The target is an N-acetyltransferase from Cytobacillus.

Target sequence: MLRQQKPQLESLNESDIERLIQLSTSVGWDYDYDEIKTILSSGKVFGHKTENGEVVSSAAIIPYDTNIASIGLVIVKRNYRGMGLAKEVMQKCIHFANKSMPIILIATDEG

Starting minibinder sequence: NNMVPVPAISKGEEIQIQVPKDLLEDVVDALLEKKPGEPVPFENEGHTYAAVLDKKGLRIFKLD

This is the structural model for those sequences.
Amino acid sequence: MLRQQKPQLESLNESDIERLIQLSTSVGWDYDYDEIKTILSSGKVFGHKTENGEVVSSAAIIPYDTNIASIGLVIVKRNYRGMGLAKEVMQKCIHFANKSMPIILIATDEG
Amino acid sequence: NNMVPVPAISKGEEIQIQVPKDLLEDVVDALLEKKPGEPVPFENEGHTYAAVLDKKGLRIFKLD
């Protein structure tokens, strides 16, 4: 309906799985329920929601070692691109990693 | 001090690299303008990398 409404940045949880599946499908990806549930239980997911509760962006940060995390589930619905949503979700992921991973310089030792 | 530690693949092995926050954000923005899996090259600390974004997530490959 409203093309210019600013979606709200939120932390996402298991109640959002179906909305995340719909977002994935909208850009031609095939994330399924179990894949998204695993991501939500393994890490932190942020996204933007419209007034109607639709999820129009996402990004996940998933710790998998003491000082390292992967970034995944990075999706922005096509008609919401160019609004800075990707930068906002990425900034949230990076901020979360900085708070959760106390020692970053040790992980970059040269061989 | 705005560096972010991220994994990269170099010659089939995972390494950790330090990437400025703003550079990482710009690379992700560029990736979203491309088709899934299409690479975006970037330079970091004197080395050349390619970033890809698809269902497997954000992956970075060292090209040199």

Every structure and outcome here reflects a computed view of the interface, and none is a laboratory measurement.

## Variant 1: Glu14Phe

With the starting design as the reference, what does Glu14Phe do in the binder's second strand?

The change is predicted to be neutral. Glu14 lies against the target's Tyr64 and hydrogen-bonds to it, whereas phenylalanine rests on target Ile68. The binder shifts, and its Pro5 leaves target Ile104. The new hydrophobic contact may simply offset these losses, and the reference stays.

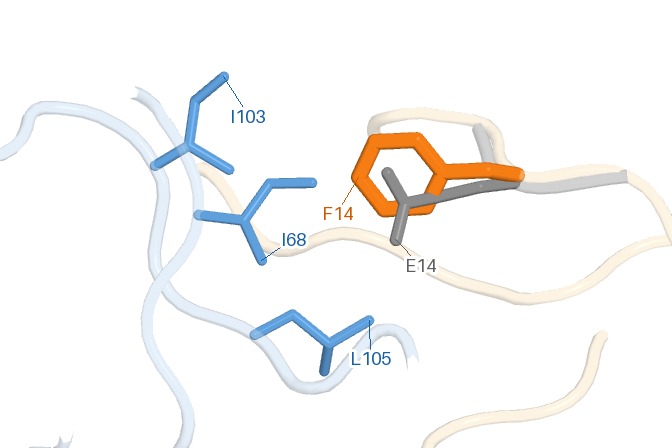
Glu14Phe, with the old binder laid onto the new pose, shows the old side chain in gray, the new one in orange, and target Ile68, Ile103 and Leu105 in blue. These views use one predicted model apiece and draw its polar contacts as dashes; the discussion ignores those that don't recur across predictions.

## Variant 2: Lys21Glu

How does the charge reversal Lys21Glu fare in the binder's first helix?

Predicted affinity rises. Lys21 sits against target Ile94, while glutamate only grazes target Gln91, and binder Pro5 loses its contact with target Ile104. These contacts do not explain the gain, though a negative charge may suit a helix that faces the target's Lys87. This variant becomes the reference.

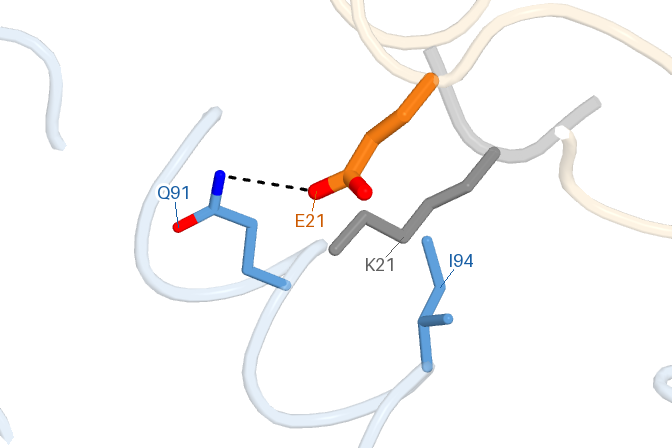
Lys21Glu is shown with target Gln91 and Ile94.

## Variant 3: Leu53Val

What follows when Leu53Val shortens a side chain in the binder's fourth strand?

The modelled interface deteriorates. Leucine spans the target's Trp29 and Val74, but valine reaches only Val74. The salt bridge from binder Glu33 to target Arg81 also disappears. Valine is hydrophobic but probably too short to cover this patch, and Leu53 is kept.

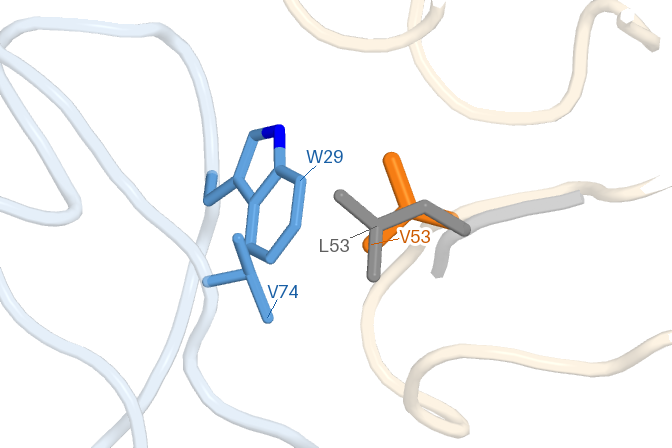
Leu53Val is shown beside target Trp29 and Val74.

## Variant 4: Arg59Met

Arg59Met removes a charge from the binder's fifth strand while keeping a flexible side chain. What is the effect?

It is computed to be unfavorable. Neither residue holds a steady contact with the target, so the position itself offers no direct explanation. Elsewhere, binder Glu33 loses its salt bridge to target Arg81, which suggests an indirect effect. Arg59 stays.

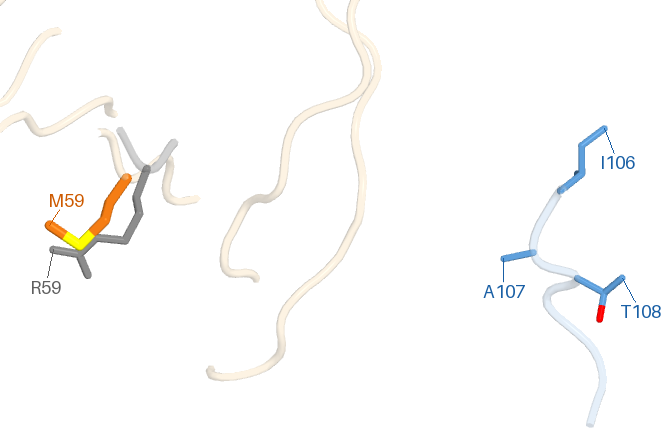
Arg59Met appears with target Ile106, Ala107 and Thr108.

## Variant 5: Arg59Phe

What does an aromatic ring, Arg59Phe, do at the same binder position?

This variant is expected to be a weaker binder than the reference. Like arginine, phenylalanine finds no lasting partner on the target. The binder settles differently, however, and its Leu32 comes away from target Val74. That displacement may account for the cost, and the change is dropped.

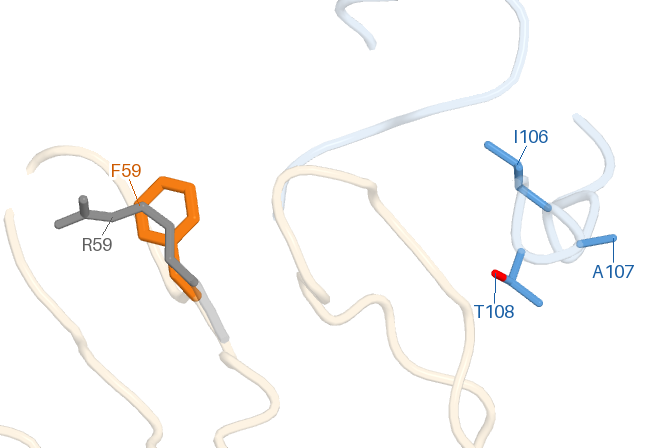
Arg59Phe is drawn with target Ile106, Ala107 and Thr108.

## Variant 6: Lys55Ser

How does the design respond when Lys55Ser puts a small polar residue in a binder loop?

Predicted affinity is about the same. Lysine lies against target Asp30 and Tyr31 and forms salt bridges with Asp30 and Glu35. Serine instead contacts target Trp29 and Tyr31, with a backbone hydrogen bond to Tyr31. Binder Leu32 and Pro36 also lose their respective contacts with target Val74 and Trp29. The salt bridges may be worth little overall, as is common where water competes for the charges. The reference keeps Lys55.

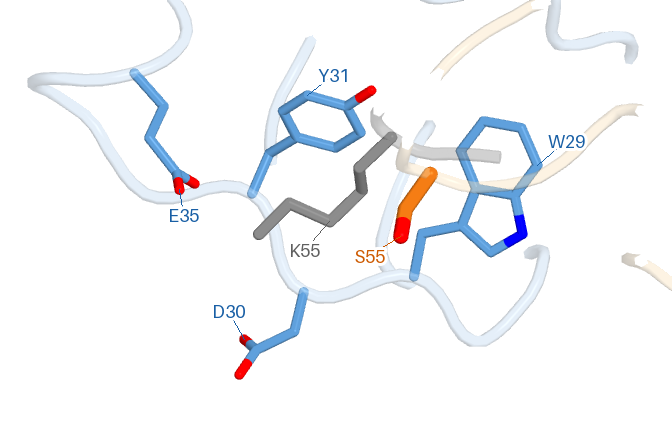
Lys55Ser is shown among target Trp29, Asp30, Tyr31 and Glu35.

## Variant 7: Leu53Arg

What happens when Leu53Arg brings a long, charged side chain to the binder's fourth strand?

The change is predicted to be deleterious. Arginine keeps leucine's contacts with target Trp29 and Val74 and adds a hydrogen bond to the Val74 backbone. Yet binder Leu32 loses target Val74, and binder Glu33 loses its salt bridge to target Arg81. A charged group on this hydrophobic patch plausibly disturbs its neighbors more than the hydrogen bond repays. Leu53 remains.

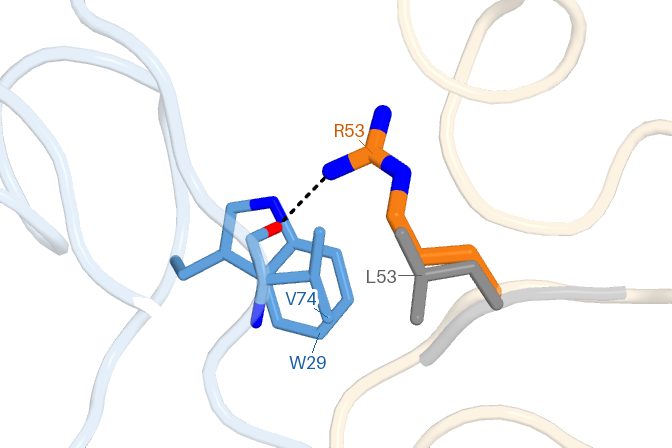
Leu53Arg appears beside target Trp29 and Val74.

## Variant 8: Lys56Asp

Does reversing a charge in a binder loop with Lys56Asp matter?

The modelled interface is essentially unchanged. Neither lysine nor aspartate engages the target consistently, which probably explains why either charge is tolerated. The reference stands.

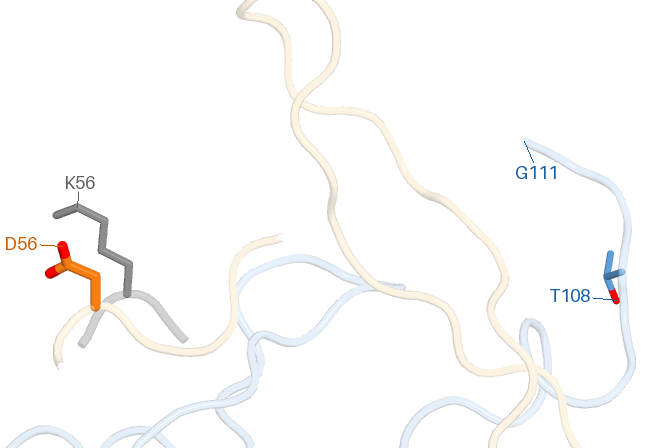
Lys56Asp is drawn with target Thr108 and Gly111.

## Variant 9: Glu25Phe

Glu25Phe exchanges an acid for an aromatic ring in the binder's first helix. How does it fare?

Predicted affinity rises sharply. Glutamate leans on target Lys87 and hydrogen-bonds to Gln91. Phenylalanine gives up that bond but lies across Lys87, Met90, Gln91 and Ile94, along one face of a target helix. Binder Lys55 also gains packing against target Trp29 and Glu35.

The likely reason is that the target's Met90 and Ile94, together with the carbon stems of Lys87 and Gln91, form a largely nonpolar surface that a ring covers better than a carboxylate. The new reference carries Lys21Glu/Glu25Phe.

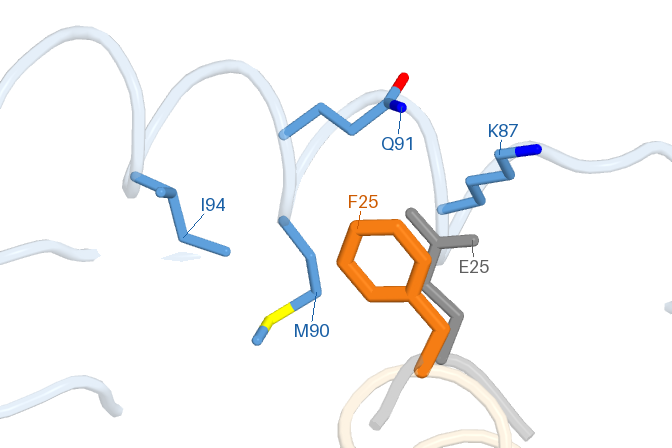
Glu25Phe is shown against target Lys87, Met90, Gln91 and Ile94.

## Variant 10: Glu13Lys

What comes of Glu13Lys, a charge reversal in the binder's second strand?

It is computed to be neutral. Position 13 makes no persistent target contact with either side chain, so its charge appears to matter little. The change is not carried forward.

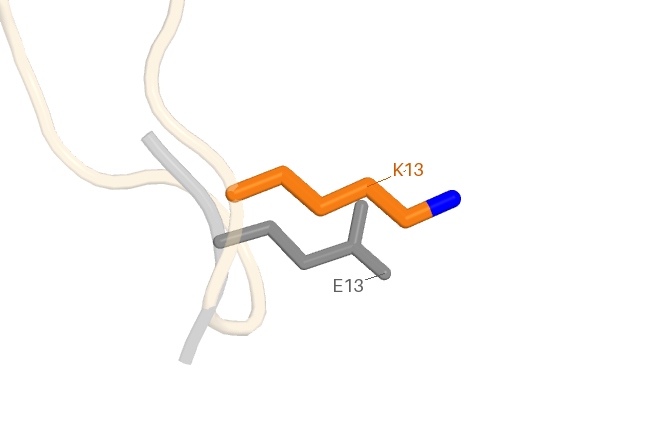
Glu13Lys is shown with no target residue close enough to draw.

## Variant 11: Pro36Tyr

How does a large aromatic residue fare in a binder loop, as in Pro36Tyr?

Predicted affinity falls. Proline rests on target Trp29, and tyrosine keeps that contact while also reaching target Val27. Meanwhile, binder Lys55 loses its packing against target Trp29 and Glu35. The larger ring may crowd this region, or the loop may depend on proline's rigidity. Pro36 is retained.

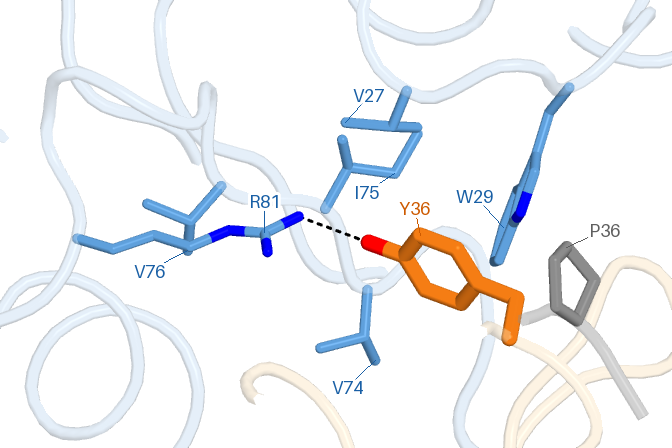
Pro36Tyr appears with target residues including Val27, Trp29, Val74 and Arg81.

## Variant 12: Leu32Glu

What does Leu32Glu do by placing an acid in the binder's first helix?

The modelled interface deteriorates severely. Leucine nestles against target Val74 and Val76, and its backbone hydrogen-bonds to target Arg81. Glutamate preserves that bond and the Val76 contact but loses Val74. Binder Lys55 also loses its hydrogen bond to the backbone of target Asp30 and its packing against target Glu35.

A carboxylate pressed against valines must shed water without gaining a polar partner, which probably explains much of the penalty. The reference keeps Leu32.

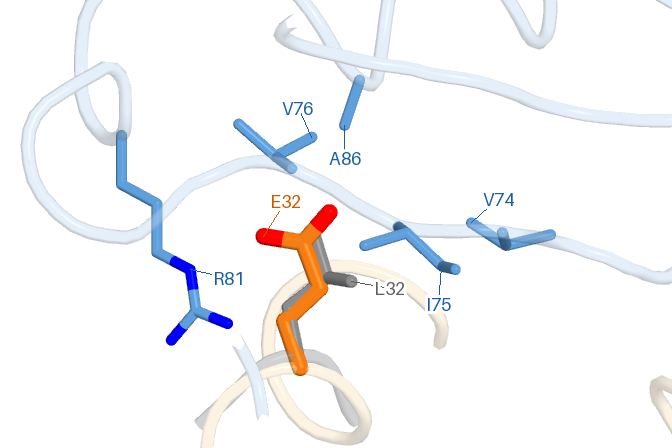
Leu32Glu is shown with target Val74, Ile75, Val76, Arg81 and Ala86.

## Variant 13: Leu58His

Leu58His introduces a polar ring into the binder's fifth strand. What is the result?

The variant is expected to bind more weakly. Both residues make a backbone-to-backbone hydrogen bond with target Ile71, and histidine adds packing against it, so the contacts alone do not explain the decline. Histidine may be too polar for these hydrophobic surroundings. Leu58 stays.

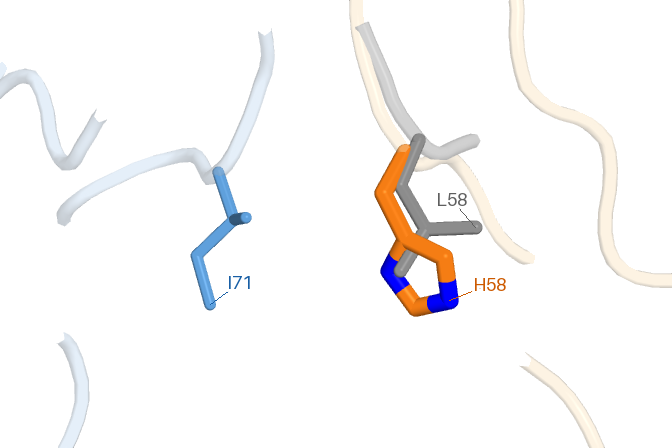
Leu58His is drawn beside target Ile71.

## Variant 14: Pro7Ile

What is the effect of Pro7Ile in the binder's first strand?

The change is predicted to be beneficial. Proline only brushes target Tyr64, Ile68 and Ala69, whereas isoleucine settles against target Ile103 and Ile104. A branched hydrophobic side chain suits those partners, and isoleucine also fits strand geometry better than proline, so both properties may contribute. The reference now carries Pro7Ile/Lys21Glu/Glu25Phe.

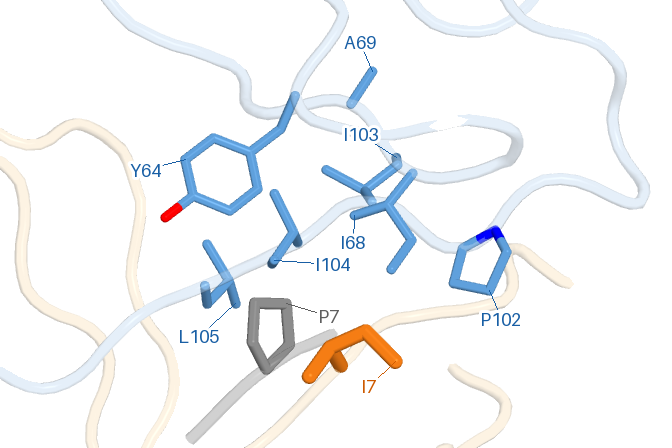
Pro7Ile appears with target residues including Tyr64, Ile68, Ala69, Ile103 and Ile104.

## Variant 15: Leu53Phe

How does the binder's fourth strand take the aromatic change Leu53Phe?

Predicted affinity holds about level. Phenylalanine contacts target Trp29 and Val74, just as leucine does. Taken with the valine and arginine variants, this suggests that the position needs a nonpolar side chain long enough to reach both, with no reward for further bulk. The reference is unchanged.

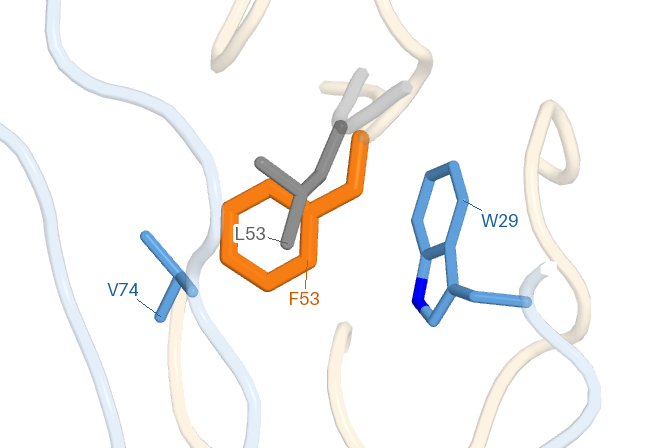
Leu53Phe is shown next to target Trp29 and Val74.

## Variant 16: Arg59Leu

What does Arg59Leu, a branched nonpolar replacement, do in the binder's fifth strand?

It is predicted to be neutral. In this reference, arginine skims the target from Leu105 to Thr108. Leucine makes firmer contact with target Ile106, as does binder Ile9, but without a net gain. Methionine and phenylalanine were computed to be unfavorable on an earlier reference, so the difference could reflect either side-chain shape or the changed background. Arg59 is kept.

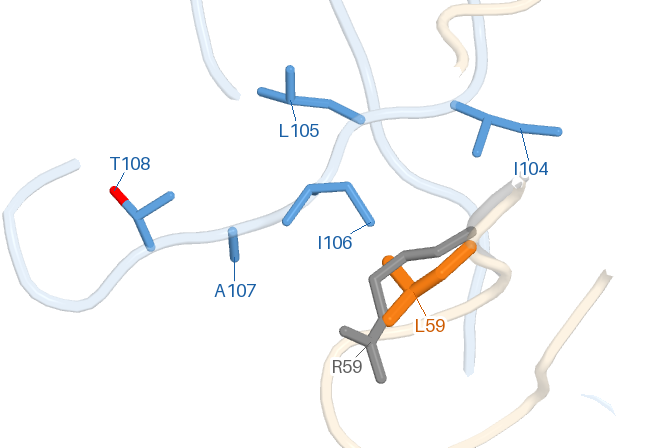
Arg59Leu is drawn along the target stretch from Ile104 to Thr108.

## Variant 17: Asp26Glu

Does lengthening an acid in the binder's first helix, through Asp26Glu, make a difference?

The variant is expected to bind about as well as the reference. Asp26 forms a salt bridge with target Lys87 in the starting design, but here neither acid has a stable target partner. The extra length seems to offer nothing, and Asp26 remains.

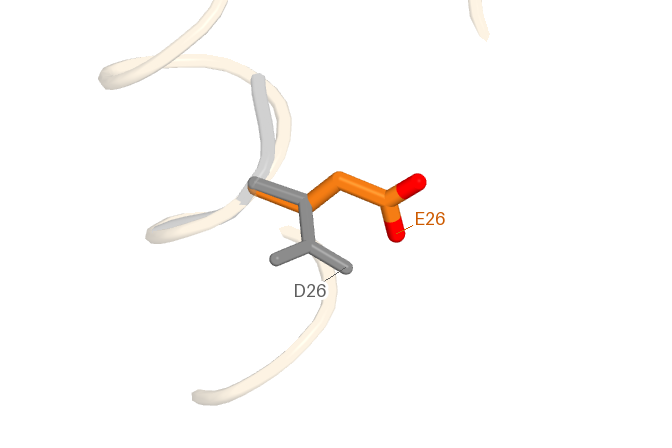
Asp26Glu is shown without target residues, since none lies close enough.

## Variant 18: Ile9Glu

What follows when Ile9Glu puts a charge in the binder's first strand?

The modelled interface neither improves nor deteriorates appreciably. Isoleucine rests against target Ala107, while glutamate makes only glancing contact with target Ala107 and Asp109. The original packing presumably contributes little. The reference keeps Ile9.

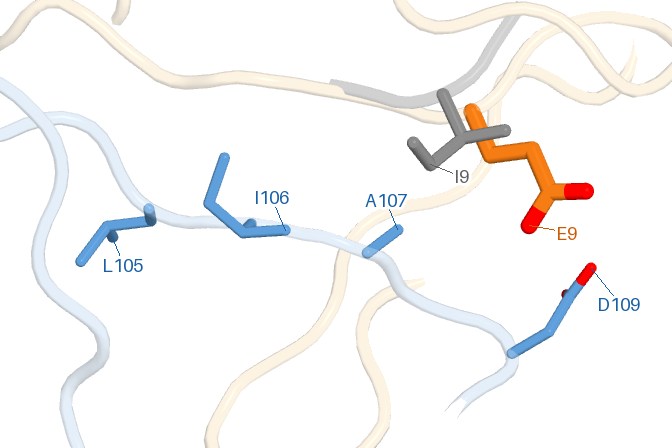
Ile9Glu appears with target Leu105, Ile106, Ala107 and Asp109.

## Variant 19: Glu14Arg

How does the charge reversal Glu14Arg fare in the binder's second strand?

This change is computed to be neutral. Glutamate now only grazes target Ile106, and arginine is similarly loose against target Ile68. Together with the neutral phenylalanine variant, this suggests a permissive position at the edge of the interface. Glu14 stays.

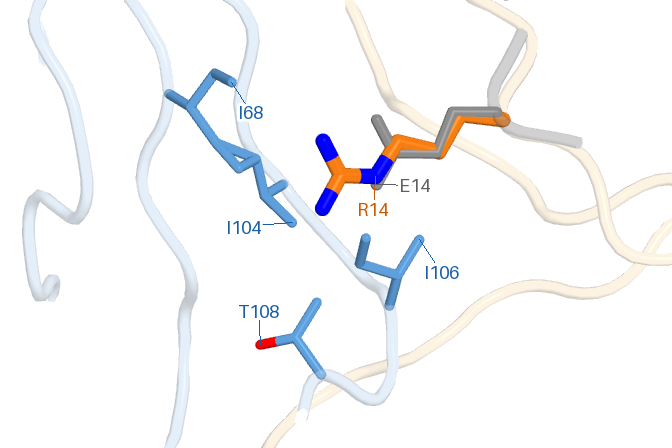
Glu14Arg is shown with target Ile68, Ile104, Ile106 and Thr108.

## What the target favors

The best design overall carries Pro7Ile/Lys21Glu/Glu25Phe. It is expected to be a much stronger binder than the starting design, and its interface is modelled with confidence.

Final sequence: NNMVPVIAISKGEEIQIQVPEDLLFDVVDALLEKKPGEPVPFENEGHTYAAVLDKKGLRIFKLD

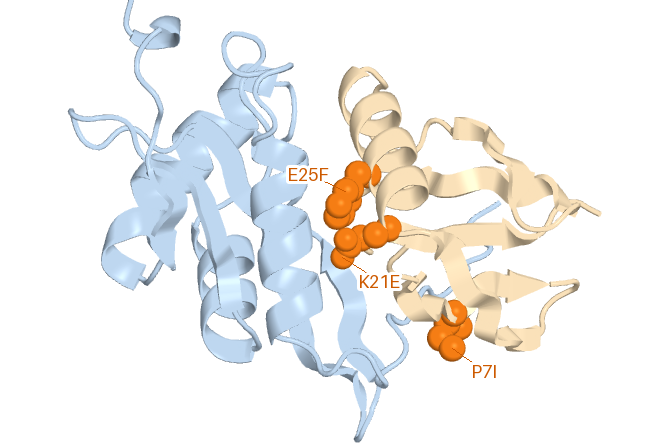
The whole final complex shows the target in pale blue and the binder in pale orange, with side chains that differ from the start as orange spheres.

The predictions chiefly favor hydrophobic coverage. An aromatic ring at binder position 25 gives the largest gain, covering the target helix around Met90 and Ile94 alongside binder Leu24 and Val28. The target patch formed by Trp29, Val74 and Val76 is best served by leucine at binder position 32, proline at 36, and leucine or phenylalanine at 53. Isoleucine is favored at binder position 7, against target Ile103 and Ile104, and leucine at 58, where the backbone pairs with target Ile71.

Among the binder's charged positions, the predictions prefer glutamate to lysine at 21, and arginine to methionine or phenylalanine at 59, although direct contacts explain neither preference. Positions 9, 13, 14, 26, 55 and 56 tolerate the changes tried, even when salt bridges are lost at 55. The predictions argue most strongly against an acid at 32, and also against a short or charged residue at 53, histidine at 58 and tyrosine at 36.